The target is the thiamine biosynthesis protein ThiS from Polyangiaceae.

Target sequence: MVVIELYGVARLRAGHDHVEVEASSLGEAIQALGARCPALSPHVVEGPRLSPSYLVAVNGRHLTADPDTPLAEGDVVVLLSADAGG

Starting nanobody, numbered sequentially along the chain: QVQLVESGGGLVQAGGSLKVSCAASGRSLSTFIVAWFRQAPGKEREFVSGIDRDGDELYADSVKGRFTISRDNTKNTVSLQMDSLKPEDTAVYYCAAFLLPEPGGRWKLPSEYWGQGTQVTVSS

Backbone model:
């Protein structure tokens, strides 16, 4: 299980603070997020990729956009948004 | 509590270079993920480049090979060197700093801080 934490506009669109998915890579996690939360497509997610307005930090630390980034059980994926509301 | 101030924006001809900087006060940027975003008129704000807590760098495809992000911990700044500038790079450039909770739940909510932006204009 990987936990995807949602903030800002992504949280509001999804209606959830977080989503748990089974995934072994970032691309799989993003695709599973889009399947679980259809309201995030296409503005936040599109297939295995994030919108250019978003980026990902893994475990509060590792910045990545590579869908092949490996994920392990218990990893936390944080979506960071450019959407400052202004 | 951190305050971010961008500087270094201006007018430059296509093919030229410019360096924008993000200075922080209040806390060390070494504990943050720091990223540059940009917004052109009528467009959504988009990711440009970021540097994580380990110093690993990430670049948007549109700027790879032309832009270089760096962090100077002695000055508490993060800078973006922009070479081979194109008119399409014209935008307000924003610095953002993200303090994310560590696994284990000590901090449950992330903190994000934004500067006011600096204008970069690339003329043809």
């Amino acid at each position: 299980m990987v936990v995807i934490e949602l903030y800002g506009v992504a949280r509001l669109r999804a209606g959830h603070d977080h989503v748990e998915v089974e995934a072994s890579s970032l691309g799989e996690a993003i695709q599973a997020l889009g399947a679980r939360c259809p309201a995030l497509s296409p503005h936040v997610v599109e297939g295995p990729r994030l919108s250019p307005s978003y980026l990902v930090a893994v475990n509060g630390r590792h910045l990545t956009a590579d869908p092949d980034t490996p994920l392990a059980e218990g990893d936390v994926v944080v979506l960071l948004s450019a959407d400052a509301g202004g | 509590q951190v305050q971010l101030v961008e500087s270094g924006g201006g007018l430059v001809q296509a093919g030229g270079s410019l360096k924008v900087s993000c200075a922080a006060s209040g806390r060390s940027l070494s504990t943050f993920i720091v990223a540059w975003f940009r917004q052109a008129p009528g467009k959504e704000r988009e990711f440009v480049s970021g540097i994580d807590r380990d110093g690993d760098e990430l670049y948007a495809d549109s700027v790879k090979g032309r832009f270089t992000i760096s962090r100077d911990n002695t000055k508490n700044t993060v800078s973006l060197q922009m070479d081979s500038l194109k008119p399409e790079d014209t935008a307000v450039y924003y610095c953002a700093a993200f303090l994310l909770p560590e696994p284990g739940g000590r901090w449950k909510l992330p903190s994000e801080y934004w500067g006011q932006g600096t204008q970069v204009t690339v003329s043809s």

All structures and binding outcomes here are in silico predictions, with designs compared by a model's score for the interface.

## Step 1: L100 and P110

Problem: In the binder's CDR3, L100 packs against target G60, V78 and L80, and P110 against target Y7. What does L100->I/P110->E do?

Solution: The variant is superior to the start by the score, and both mutations are kept. I100 touches G60 and V78, while E110 has no steady partner. Binder W107 gains target N59, G60 and V76, although binder I33 loses its contact with R61 and binder D52 its hydrogen bond to the L63 backbone. The loop may settle in a way that engages its tryptophan, but neither mutation can be credited alone.

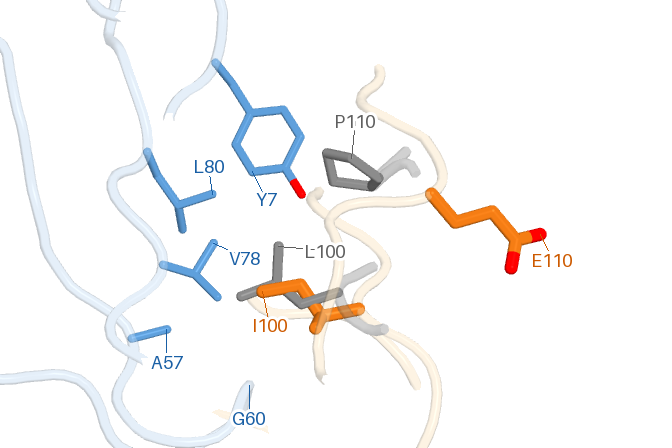
L100->I/P110->E near target Y7, G60, V78 and L80, with old side chains gray, new ones orange and target residues blue. Throughout, dashed lines are the polar contacts of just the one model drawn; the text counts only contacts that most of the models share.

## Step 2: I51 and D54

Problem: In CDR2, I51 grazes target L63, and D54 forms a salt bridge with target R61. How does I51->V/D54->S compare?

Solution: The score is about level, so the best design so far stands. V51 still grazes L63, and S54 makes no lasting contact. The salt bridge appears dispensable, perhaps because water competes for such charges.

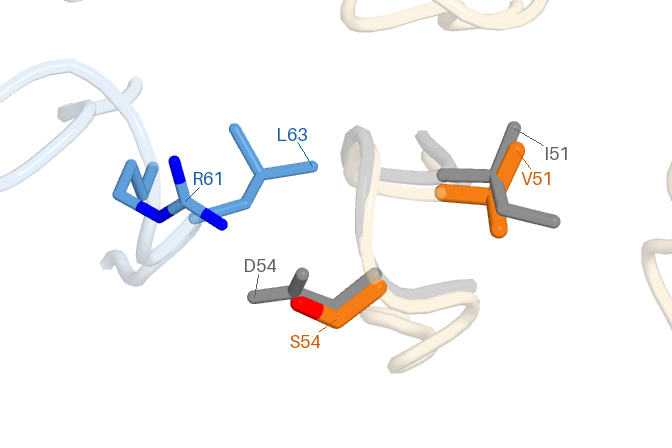
I51->V/D54->S beside target R61 and L63.

## Step 3: I33 and E57

Problem: I33 in CDR1 rests on target L63, while E57 in CDR2 has no steady contact. What follows from I33->S/E57->P?

Solution: By the score this design is superior, and both mutations carry forward. S33 still meets L63, and P57 stays off the target. Binder F37 gains packing on target L55, and binder W107 a hydrogen bond to the backbone of target N59. A smaller residue at 33 may let the surfaces fit together more closely, or proline may stiffen CDR2.

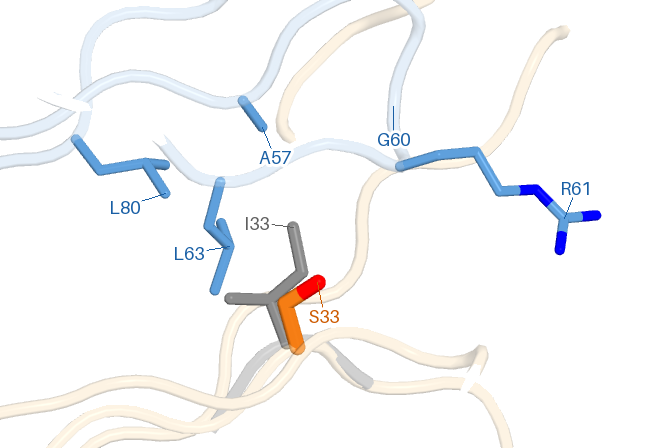
I33->S near target G60, R61, L63 and L80.

## Step 4: L58

Problem: L58 in CDR2 lies against target L63 and T64. What happens with L58->A?

Solution: This single mutation proves superior by the score and is adopted. A58 keeps L63 and gives up T64. The contacts offer no clear explanation, though a methyl group may fit beside L63 more easily than a whole leucine side chain.

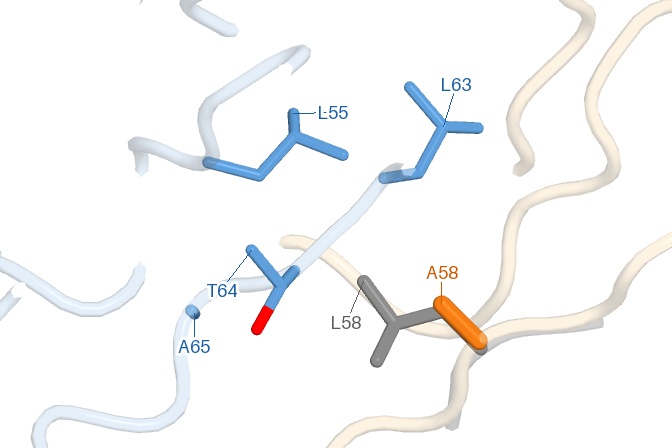
L58->A near target L55, L63, T64 and A65.

## Step 5: G50 and R106

Problem: G50 in CDR2 only brushes target L63, and R106 in CDR3 forms a salt bridge with target E5. How does G50->Y/R106->H fare?

Solution: It is far inferior by the score and is dropped. The binder shifts on the target, with Y50 packing on L80 and S81 and hydrogen bonding to the S81 backbone. H106 has no steady partner. Binder E46 and F47 lose their hold on target P52, and binder A58 leaves L63. The ring probably does not fit the original arrangement, and losing the salt bridge may add to the cost.

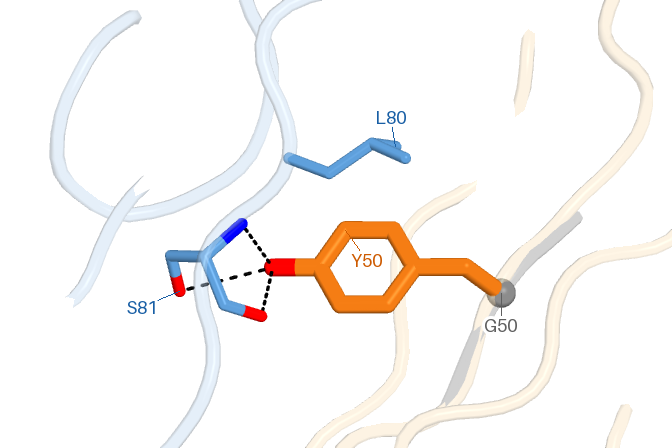
G50->Y near target L80 and S81, with the old binder overlaid on the new pose.

## Step 6: P101 and E112

Problem: In CDR3, P101 has no steady contact, and E112 lightly touches target S81. What is the effect of P101->V/E112->D?

Solution: The pair scores as superior and joins the best design so far. V101 stays clear of the target, while D112 hydrogen bonds to the backbone of the target's last residue, G86. Binder K108 gains a salt bridge with target E5, and binder W114 packs on S81. Binder F37 and R45 lose target A82, and I100 loses G60. Either the shorter acid or the removal of a rigid proline could be helping the loop settle.

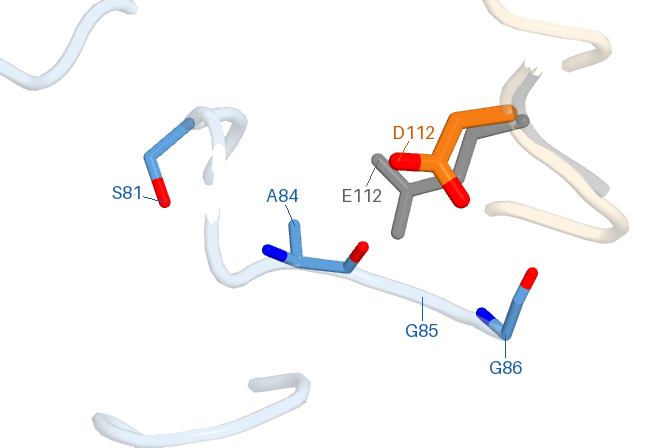
E112->D beside target S81, A84, G85 and G86.

## Step 7: D112

Problem: Binder D112 hydrogen bonds to the backbone of target G86. What does the uncharged counterpart, D112->N, do?

Solution: The score hardly moves, and D112 stays. N112 bonds to the backbone of target A84 instead, and binder R45 regains A82. The target's tail seems to accept either short polar side chain, so the negative charge looks unnecessary.

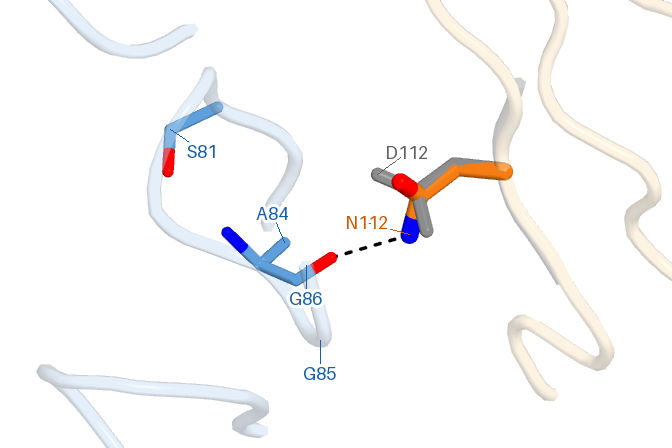
D112->N beside target S81, A84, G85 and G86.

## Step 8: D52 and L109

Problem: D52 in CDR2 packs on target R61 and L63. L109 in CDR3 packs on target Y7, L80 and A84, and its backbone hydrogen bonds to Y7. What comes of D52->E/L109->Y?

Solution: By the score, the result is far inferior and is not kept. E52 adds target H62, and Y109 keeps leucine's contacts while bonding to the backbone of target G85. However, binder R53 and D54 both lose their interactions with R61. The longer acid may disturb CDR2, though the tyrosine could also be responsible.

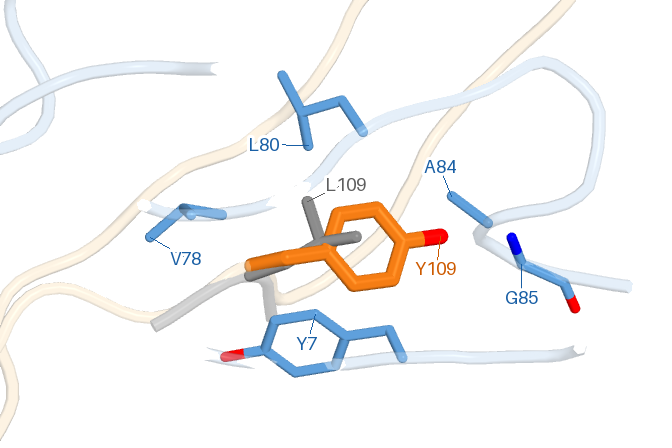
L109->Y among target Y7, V78, L80, A84 and G85.

## Step 9: D52 and L109 again

Problem: Binder D52 sits against target R61 and L63, and binder L109 against target Y7, L80 and A84. What about D52->K/L109->F?

Solution: This variant also scores as far inferior and is set aside. K52 touches only R61, while F109 retains leucine's contacts and adds target G85. Binder R53 leaves R61, and binder R106 loses target V76. Lysine next to arginine is plausibly repulsive, and the ring may crowd its site, but the two effects cannot be separated.

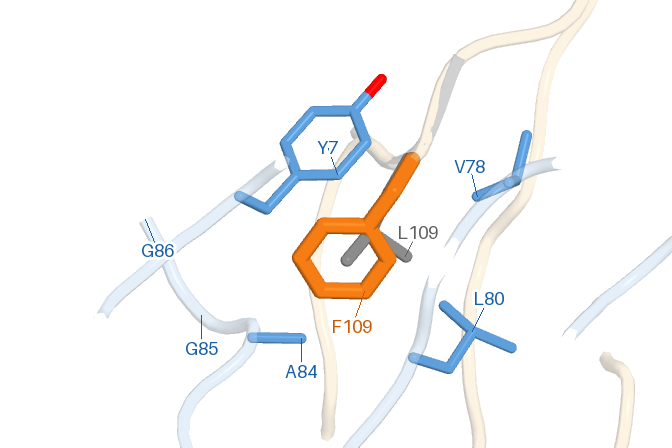
L109->F among target Y7, L80, A84 and G85.

## Step 10: S33 and D112

Problem: Binder S33 touches target L63, and binder D112 bonds to the backbone of target G86. Where does S33->N/D112->L lead?

Solution: The score marks it as far inferior, and it is discarded. N33 keeps L63 and bonds to the backbone of target G60, but L112 has no steady contact. Binder F37 and W114 lose target S81, and I100 loses L80, despite new packing on A82 and L63. Leucine's side chain cannot hydrogen bond to the tail, and asparagine may be too large at 33.

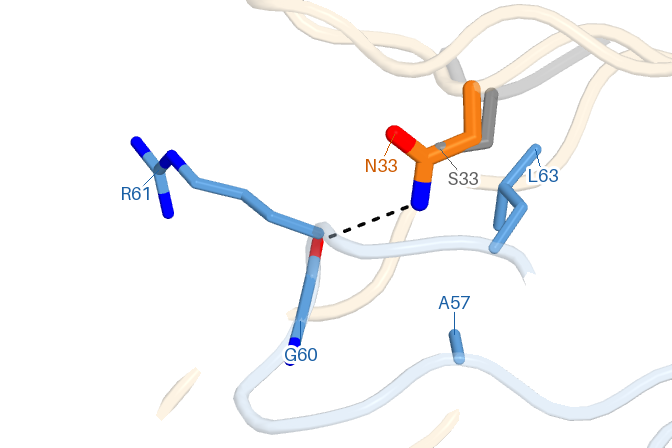
S33->N near target G60, R61 and L63.

## Step 11: G50 and D54

Problem: Binder G50 grazes target L63, and binder D54 pairs with target R61. How does G50->R/D54->Y turn out?

Solution: The best design so far remains, as this one is far inferior by the score. R50 packs on L63 and bonds to its backbone, and Y54 lies against R61. Binder D52 loses both of those residues. Since step 2 tolerates the loss of the salt bridge, added bulk is the likelier cause, perhaps from arginine displacing D52.

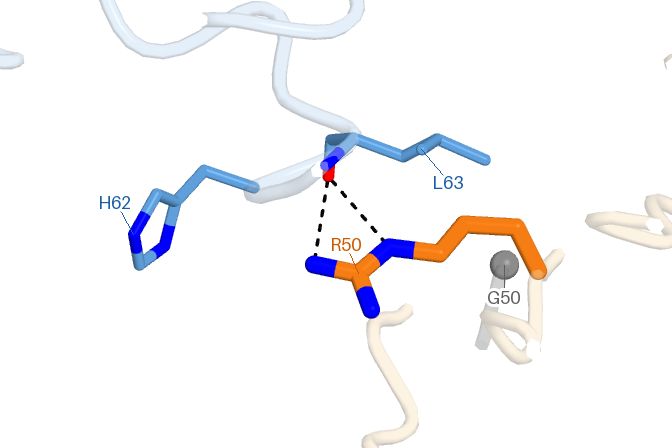
G50->R beside target H62 and L63.

## Step 12: S33 and I100

Problem: Binder S33 meets target L63, and binder I100 meets target L80. What does S33->A/I100->K bring?

Solution: It is far inferior by the score and goes no further. The model cannot place this binder reliably, so its contacts are unknown. Putting a charged lysine against the hydrophobic patch around L80 is a plausible cause, though the lost serine hydroxyl may matter too.

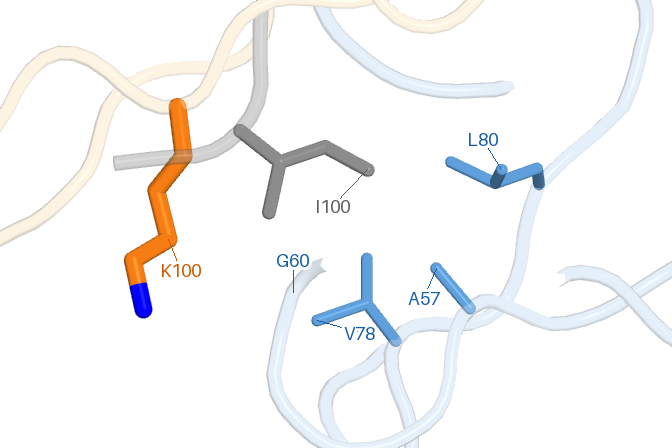
I100->K near target G60, V78 and L80, with the variant overlaid on the earlier design's pose.

## Step 13: P103 and D112

Problem: P103 in CDR3 has no lasting contact, while binder D112 bonds to target G86. How does P103->V/D112->E compare?

Solution: The two designs are roughly tied by the score, so neither mutation is taken up. V103 stays off the target, and E112 only brushes target S81, which binder W114 loses. Binder F37 and R45 regain target A82, and binder R106 reaches target V3. The G86 bond therefore seems replaceable and may not explain step 6 by itself.

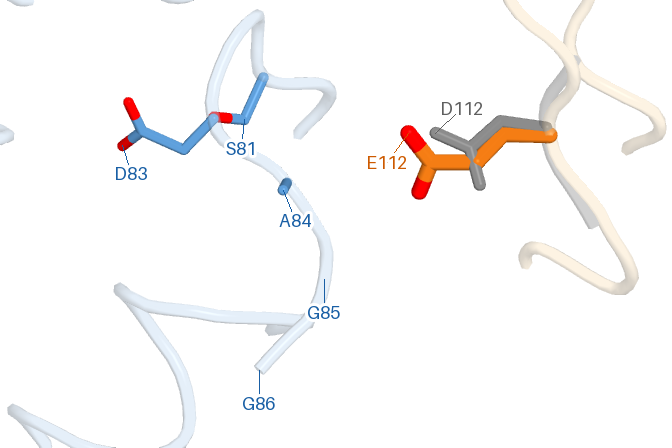
D112->E near target S81, A84, G85 and G86.

## Step 14: R106 and L109

Problem: Binder R106 pairs with target E5 and packs on V76, while binder L109 contacts target Y7, L80 and A84. What results from R106->K/L109->Y?

Solution: The variant comes out far inferior by the score and is left behind. K106 keeps the charge but holds neither partner, and Y109 retains Y7 and L80 but loses A84. Binder D52 also loses target L63, and W114 loses S81. Arginine's reach and broad, flat tip may be needed, although every variant with a ring at 109 also fares poorly.

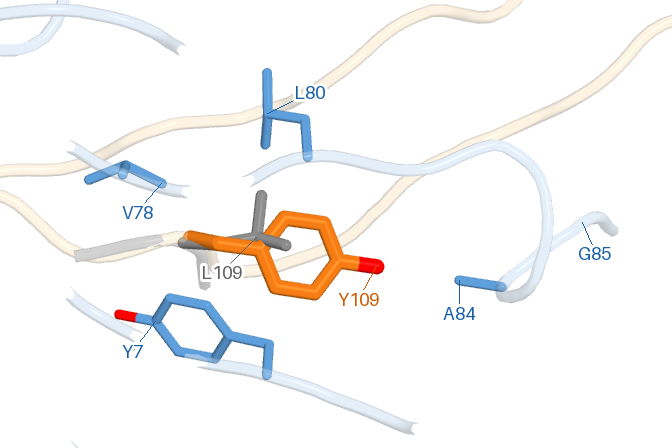
L109->Y among target Y7, V78, L80 and A84.

## Step 15: S33 and D52

Problem: Binder S33 and D52 both touch target L63, and D52 also touches target R61. What happens with S33->Y/D52->E?

Solution: Scored as far inferior, the pair is not retained. Y33 packs on target G60, R61 and L63 and bonds to the backbones of the first two. E52 adds hydrogen bonds to target H62 and the L63 backbone, while binder R53 loses R61. The extra bonds may come at the price of crowding CDR2.

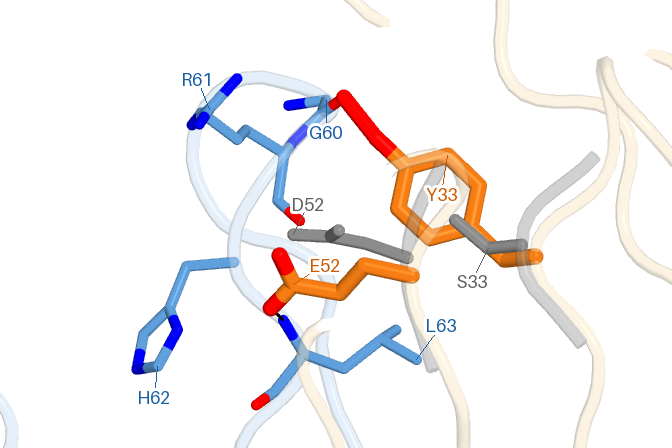
S33->Y/D52->E beside target G60, R61, H62 and L63.

## Step 16: S33 and D52 again

Problem: With binder S33 on target L63 and binder D52 on target R61 and L63, what does S33->G/D52->E do?

Solution: This too is far inferior by the score and is not adopted. G33 scarcely reaches L63, while E52 keeps both contacts. Binder R53 loses its packing on R61, K108 its salt bridge with target E5, and W114 its contact with target S81. Glutamate at 52 accompanies a large drop with each of three different partner mutations, which suggests it is too long, though it is never tested alone.

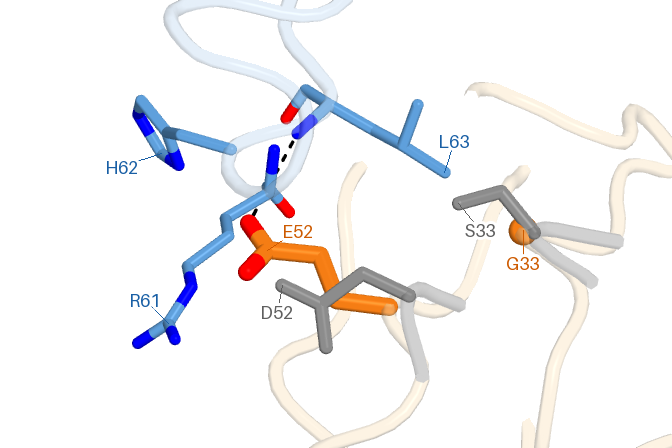
S33->G/D52->E beside target R61, H62 and L63.

## The overall best design

The design from step 6 is the best overall. It carries I33->S/E57->P/L58->A/L100->I/P101->V/P110->E/E112->D, is far superior to the start by the score, and has a confidently predicted interface.

Final sequence: QVQLVESGGGLVQAGGSLKVSCAASGRSLSTFSVAWFRQAPGKEREFVSGIDRDGDPAYADSVKGRFTISRDNTKNTVSLQMDSLKPEDTAVYYCAAFLIVEPGGRWKLESDYWGQGTQVTVSS

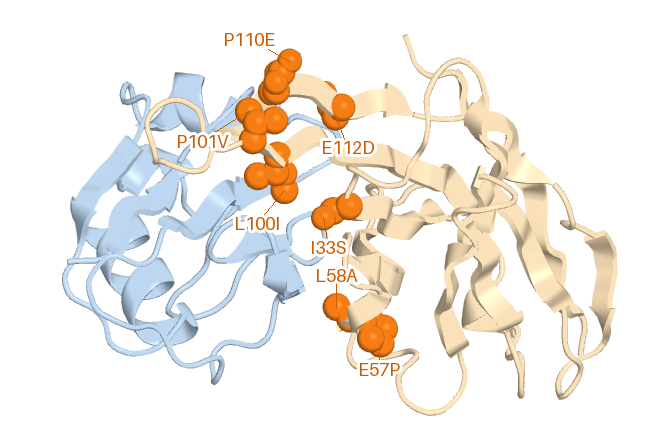
The final complex, with the target pale blue, the binder pale orange and side chains that differ from the start as orange spheres.

## What the target wants

The predictions favor hydrophobic side chains around target L80, supplied by binder F98, I100 and L109, with L109 also holding target Y7. Binder W107 covers target N59, G60 and V76, while R106 and K108 offer positive charges to target E5. In the framework, F37, F47 and W114 pack on target L55, S81 and A82, and backbone hydrogen bonds link R45 and F47 to target S53 and P52.

Around target R61 and L63, the predictions favor compact binder residues: serine at 33, glycine at 50, aspartate at 52 and alanine at 58. Position 112 suits a polar side chain facing the target's tail, while the salt bridge from 54 appears optional.

They disfavor bulk at 50, longer side chains at 52, lysine at 100, replacing R106, rings at 109, leucine at 112 and further changes to S33, although all of these warnings come from paired mutations. Extra contacts often accompany weaker predicted binding here, so preserving the existing fit appears to matter more than adding to it.